The target is a YozE SAM-like domain-containing protein from Sphingomonadaceae, and the sequence used may be just one domain of it. The binding site is a helical surface rich in acidic side chains.

Target sequence: MSRQGPCEMSEPFGQWLLKQHLREGWVGDLARAGKSDPKFPKSGSPEDVRARLRELMAEGDMFEAVDDAETDWLSY

Starting minibinder, 71 residues: GLSEAEKERLYRRGVIIASLPGAMPDYPDEYPKQAELFAKARAALEAGSPEARELAIEYMAYREERRRAKQ

Predicted structure:
């Protein structure tokens, strides 16, 4: 039995995250920032989103939000 | 104090976050106590240690309180 990426999720993490833009809290804040970013990696993995945040010199709170979002994505 | 239901919620989430390969490395200097708790929880989970549950709960509780205090 191979480990798949987000299986219920034929959906890339980046694309899933942008759909969270109406959520309260930091995952919502992250999603809203991503929707405003023309270079956001919509087809990207959580690590691609982290790489984008490094490019933007984002605060640690946003990286923590990615950890939360990845957890949610893997649980759905 | 934390109810048993709250502890179970914290545990389940803490286990997942502490198991993510990419979690925490980009901001440990910003939250050094949190990073310490995260590292202990991750190590205990990887080792199958009996302390893993309490460490995962401790990490998540600290993180949630830190976020709350930041308001």
């Amino acid at each position: 039995m191979s480990r798949q990426g987000p299986c219920e999720m034929s959906e890339p993490f980046g694309q899933w995250l942008l759909k969270q833009h109406l959520r309260e809290g930091w995952v919502g804040d992250l999603a809203r920032a991503g929707k405003s970013d023309p270079k956001f990696p919509k087809s990207g993995s959580p690590e691609d989103v982290r790489a984008r945040l490094r490019e933007l010199m984002a605060e640690g709170d946003m990286f923590e939000a990615v950890d939360d979002a990845e957890t949610d994505w893997l649980s759905y | 104090g934390l109810s048993e239901a709250e502890k179970e919620r914290l545990y389940r989430r803490g286990v997942i976050i502490a198991s993510l390969p990419g979690a925490m490395p980009d901001y440990p200097d910003e939250y050094p106590k949190q990073a310490e708790l995260f590292a202990k929880a991750r190590a205990a989970l990887e080792a199958g240690s009996p302390e893993a549950r309490e460490l995962a709960i401790e990490y998540m509780a600290y993180r949630e309180e830190r976020r709350r205090a930041k308001q």

The site includes target D61, E64, D67, D68, E70 and D72, along with R50, R54, W26, F63 and T71. The binder meets it mainly through helix 1, the following loop and helix 3. All structures and binding effects here are model predictions, so experiments might tell a different story. Each mutant is compared with the parent sequence, meaning the best binder so far.

## Mutant 1: A52L

A52L is predicted to boost binding and enters the parent sequence. Neither alanine nor leucine at this helix 3 position keeps a contact with the target, and binder I17 loses its packing against target T71. The contacts do not explain the gain.

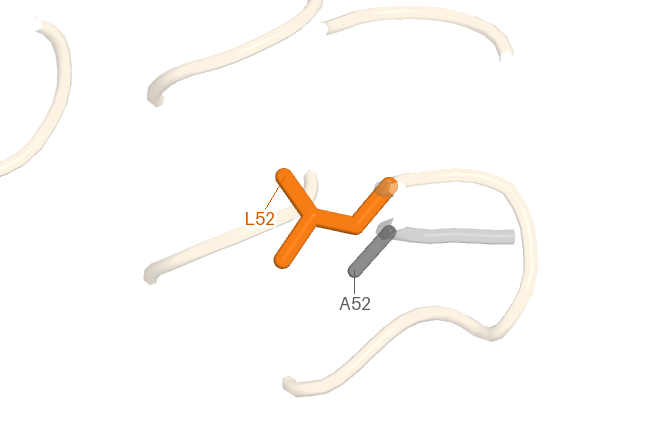
A52L, with the old side chain gray and the new one orange; target residues, blue in other close-ups, are too distant to appear. Dashes in these pictures mark polar contacts in a single prediction; the text counts only contacts that most of the models share.

## Mutant 2: I17Y, Q34H, L55Y, R67Q

With I17Y, Q34H, L55Y and R67Q together, predicted affinity falls sharply. In the parent, binder Q34 on helix 2 hydrogen-bonds to target E64, and binder R67 on helix 3 forms salt bridges with target E64 and D68. The mutant cannot be placed reliably on the target, so its contacts are unknown, and no single replacement can be blamed.

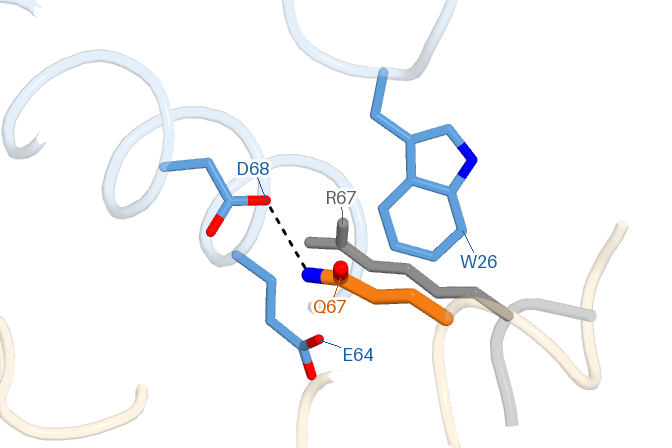
R67Q with target W26, E64 and D68.

## Mutant 3: R67Q

R67Q alone is strongly disfavored by the calculation. Glutamine still rests against target W26, but hydrogen bonds take the place of the salt bridges to target E64 and D68. Giving up a positive charge beside these carboxylates probably accounts for the cost in this parent.

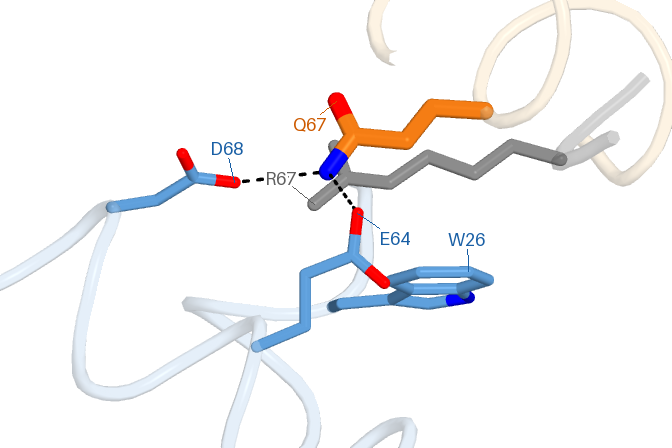
R67Q beside target W26, E64 and D68.

## Mutant 4: A23E, M24G, Y31Q, R66N

The combination A23E, M24G, Y31Q and R66N is expected to reduce affinity greatly, and its bound position is uncertain. In the parent's loop, A23 and the M24 backbone engage target D67, while Y31 hydrogen-bonds to target D61. Binder R66 pairs with target D61 and E64. Adding an acid, removing a base and loosening the loop with glycine could each hurt, but their effects cannot be separated.

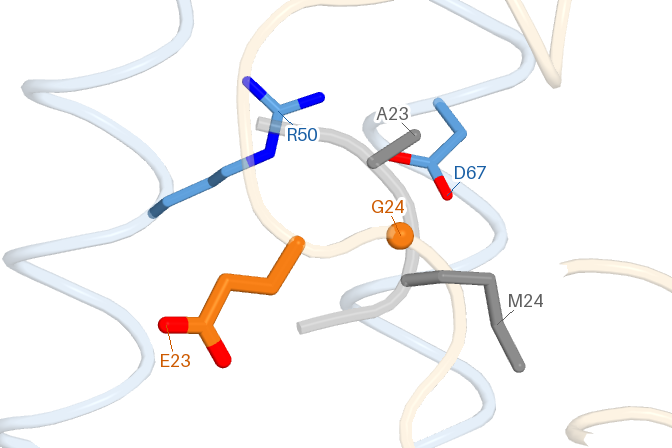
M24G and A23E, laid onto the parent's pose, with target R50 and D67.

## Mutant 5: R13A

Predicted affinity falls steeply with R13A. From helix 1, the arginine forms salt bridges with target D68 and D72, hydrogen-bonds to the D68 backbone and lies against target T71. Alanine, short and uncharged, sustains none of these contacts.

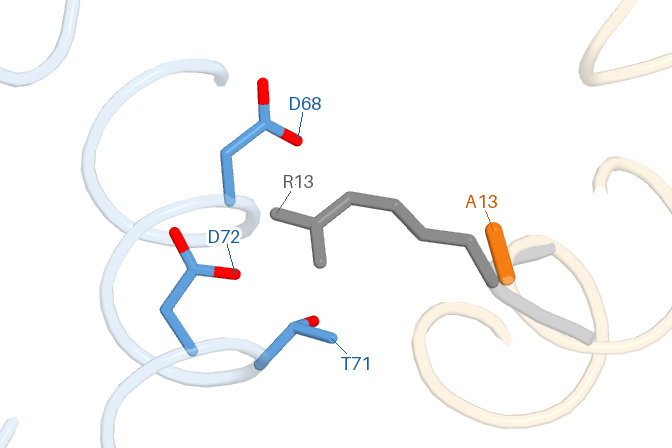
R13A with target D68, T71 and D72.

## Mutant 6: I17L, D29G, L55A, R67Q

Together, I17L, D29G, L55A and R67Q are favored by the calculation, and all four pass into the parent sequence. On helix 1, L17 settles against target D67 and T71, which isoleucine only grazes. Binder positions 29 and 55 have no lasting target contact before or after. Binder Q67 gives up arginine's salt bridges but touches target W26 and E64 and hydrogen-bonds to target D68. Binder D26 loses its salt bridge to target R54, while binder E30 is no longer near the like charge of target E59.

Since R67Q alone is costly, the other replacements apparently compensate. Closer packing by L17 is one possibility, though no mutant isolates it.

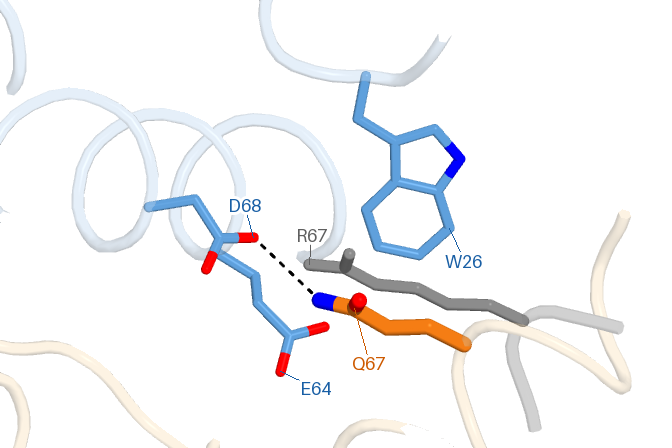
R67Q shown with target W26, E64 and D68.

## Mutant 7: R13H

R13H is predicted to diminish binding severely. Histidine hydrogen-bonds to target D68 and touches target T71, but the salt bridges to target D68 and D72 disappear. A shorter, mostly neutral side chain seems a poor match for this pair of acids.

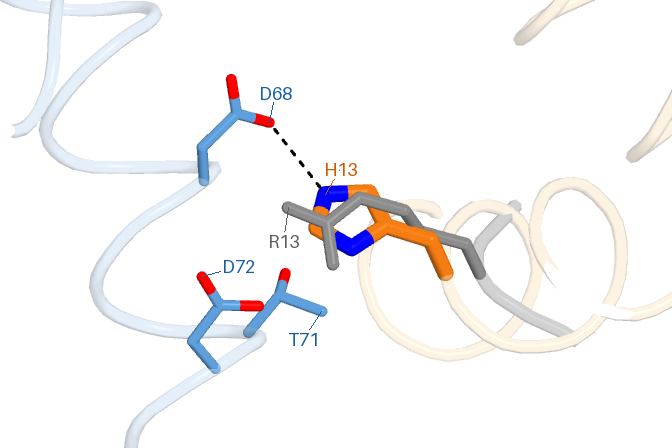
R13H beside target D68, T71 and D72.

## Mutant 8: L17R, G22H, M24L, R63Y

The set L17R, G22H, M24L and R63Y is heavily disfavored by the calculation. Binder R17 gains salt bridges to target D67 and D68, H22 hydrogen-bonds to target E47, and L24 preserves methionine's contacts. However, the backbone bond from position 22 to target R50 goes, Y63 cannot keep arginine's salt bridges to target E64 and D68, and binder R13 loses its own to D68. These losses may outweigh the gains, though each replacement's share is unknown.

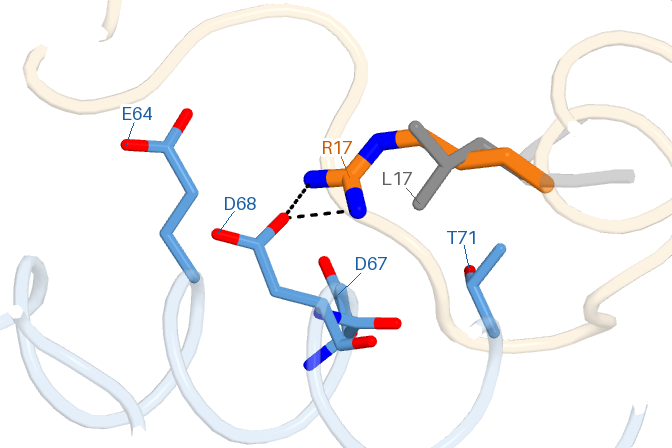
L17R with target E64, D67, D68 and T71.

## Mutant 9: L20Q

L20Q is expected to reduce affinity. This loop leucine lies against target D67 and E70, whereas glutamine keeps E70, leaves D67 and hydrogen-bonds to target T71. Even acidic residues offer carbon atoms to pack against, and the new bond may not repay the cost of stripping water from an amide.

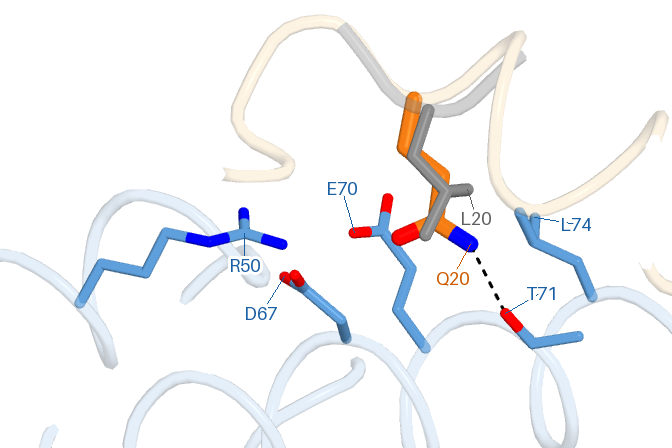
L20Q among target R50, D67, E70, T71 and L74.

## Mutant 10: R13S

With R13S, predicted affinity falls a long way. Serine only brushes target T71 and loses arginine's bonds to target D68 and D72, suggesting that polarity cannot stand in for reach and charge.

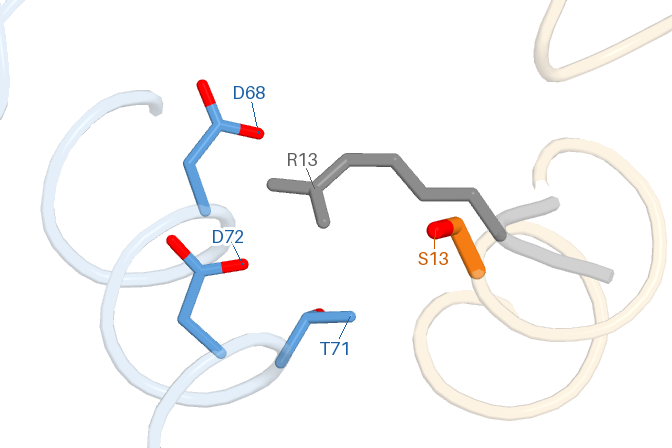
R13S with target D68, T71 and D72.

## Mutant 11: G22E

G22E is predicted to diminish binding. The loop glycine hydrogen-bonds through its backbone to target R50. Glutamate touches target R50 and E47 but loses that bond and brings its negative charge near E47, either of which could explain the result. Binder L20 also slips off target D67.

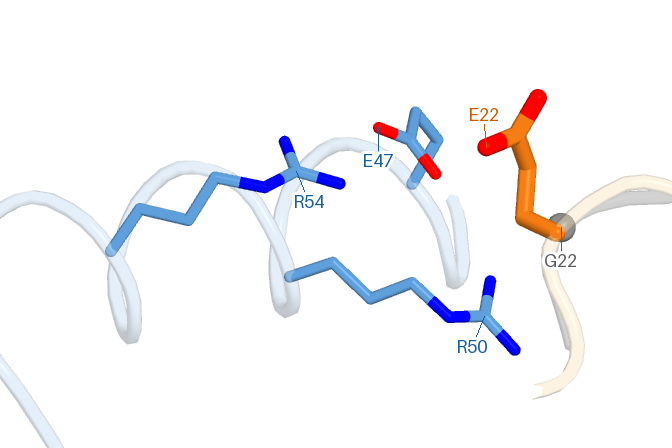
G22E near target E47, R50 and R54.

## Mutant 12: L20V

The calculation strongly disfavors L20V. Valine retains leucine's contact with target E70 but not with target D67. Both side chains are hydrophobic, so the difference probably lies in valine's shorter reach or its branching next to the backbone.

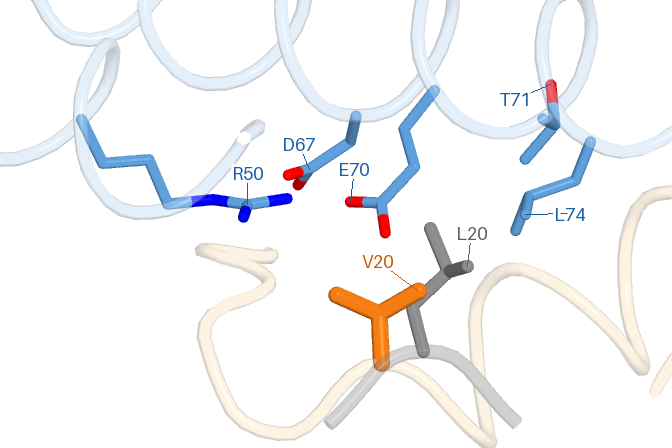
L20V with target R50, D67, E70, T71 and L74.

## Mutant 13: R63D

R63D is expected to reduce affinity drastically. The helix 3 arginine forms salt bridges with target E64 and D68 and hydrogen-bonds to the E64 backbone. No dependable complex emerges with aspartate, plausibly because the same acids now repel it.

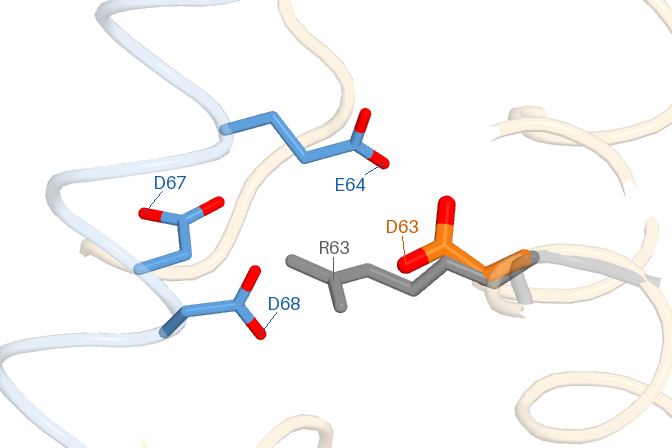
R63D, laid onto the parent's pose, with target E64, D67 and D68.

## Mutant 14: R13K

R13K is predicted to diminish binding greatly. Lysine keeps the salt bridge to target D68 but loses the contacts with that residue's backbone and with target T71 and D72. Charge alone appears insufficient: arginine's broad guanidinium group can serve several partners more readily than lysine's single amine.

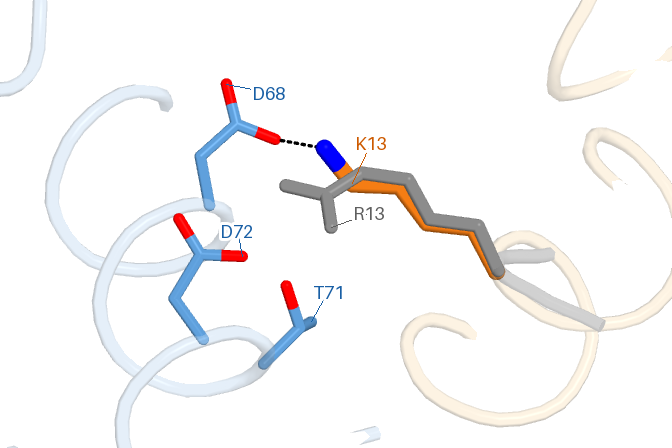
R13K beside target D68, T71 and D72.

## Mutant 15: P28A

Predicted affinity rises with P28A, which joins the parent sequence. Proline only skims target G60, and alanine has no persistent target contact. Nearby, binder D26 regains its salt bridge to target R54 and meets target F63, and binder Y27 gains packing against target E64. Binder L20 and M24 lose their packing against target D67 and F63, respectively. Removing the rigid proline may let the loop settle more favorably.

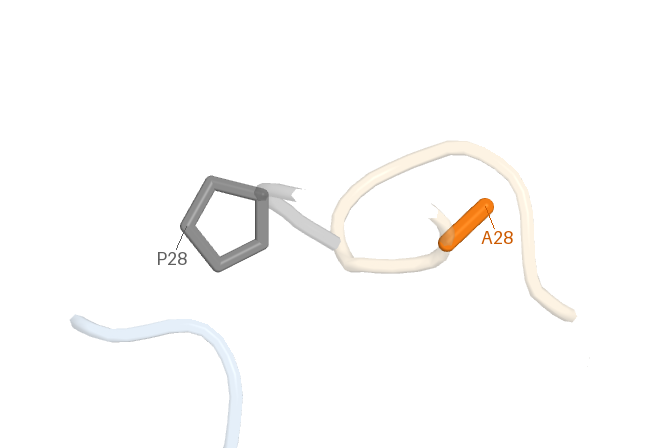
P28A, with the old binder laid onto the new pose and no target residue near enough to draw.

## Mutant 16: E30R

E30R is strongly disfavored by the calculation. The loop glutamate hydrogen-bonds to the backbone of target G60, despite sitting near the like-charged target D61. Arginine makes a salt bridge to D61 but forfeits the backbone bond, and binder D26 loses target R54 and F63. The loop's overall fit seems to matter more than one charge pair.

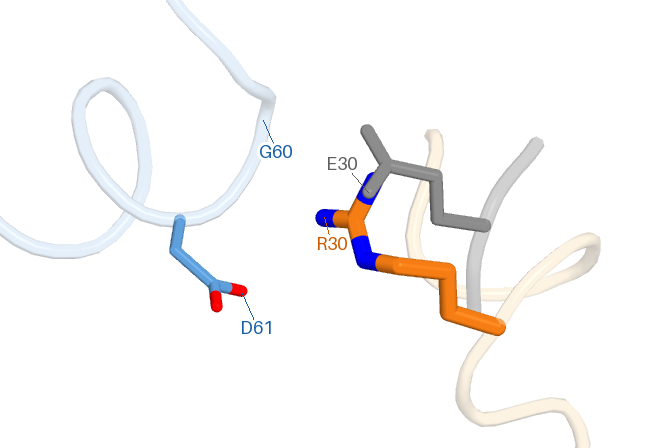
E30R with target G60 and D61.

## Mutant 17: E30K

E30K is expected to reduce affinity sharply. Lysine drops the bond to target G60 and hardly reaches target D61. Binder D26 again parts from target R54 and F63, supporting the idea that E30 helps position the loop.

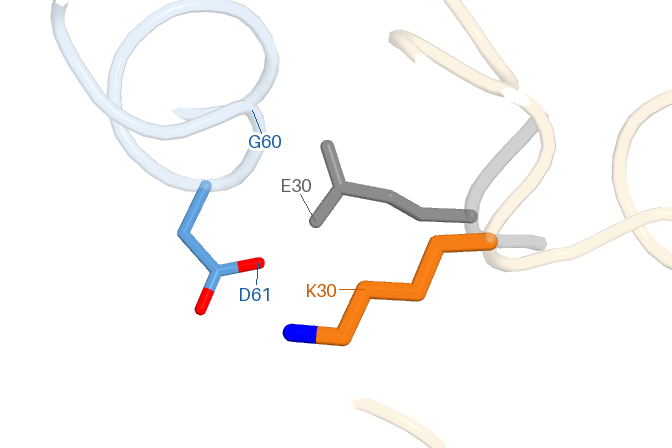
E30K beside target G60 and D61.

## Mutant 18: L20V

When L20V is made in the parent carrying A28, predicted affinity falls. Leucine and valine both touch target E70 here, so the contacts leave the loss unexplained. It is milder than in mutant 12, perhaps because this parent's L20 already lacks packing against target D67.

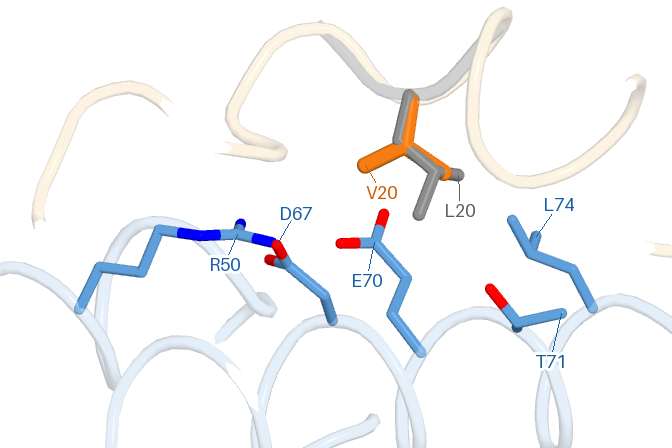
L20V among target R50, D67, E70, T71 and L74.

## The resulting binder

The best design is mutant 15, which carries I17L, P28A, D29G, A52L, L55A and R67Q. Its interface is modelled with confidence, and its predicted affinity is far above that of the start.

Final sequence: GLSEAEKERLYRRGVILASLPGAMPDYAGEYPKQAELFAKARAALEAGSPELREAAIEYMAYREERQRAKQ

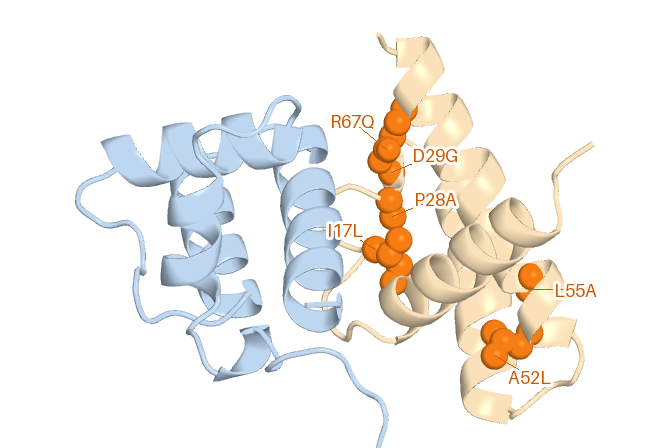
The whole final complex, with the target pale blue, the binder pale orange and side chains that differ from the start as orange spheres.

## What this target wants

The predictions favor arginines facing the target's acids. Binder R13 spans target D68 and D72, and alanine, serine, histidine and lysine all fall far short of it. Binder R63 pairs with target E64 and D68, and reversing its charge is strongly disfavored. Binder Q34, R66 and K70 add polar contacts to target E64 or D61, though none is tested alone. Glutamine at binder position 67 is favored only in company with I17L, D29G and L55A.

Binder I16 and L17 supply nonpolar packing, and at position 20 the predictions prefer leucine to a shorter or polar residue. Further along the loop they favor G22, whose backbone meets target R50, along with A28 and E30, which appear to help binder D26 and Y27 sit against the target. They disfavor an acid at position 22, beside target E47, and arginine or lysine at position 30, however inviting target D61 looks.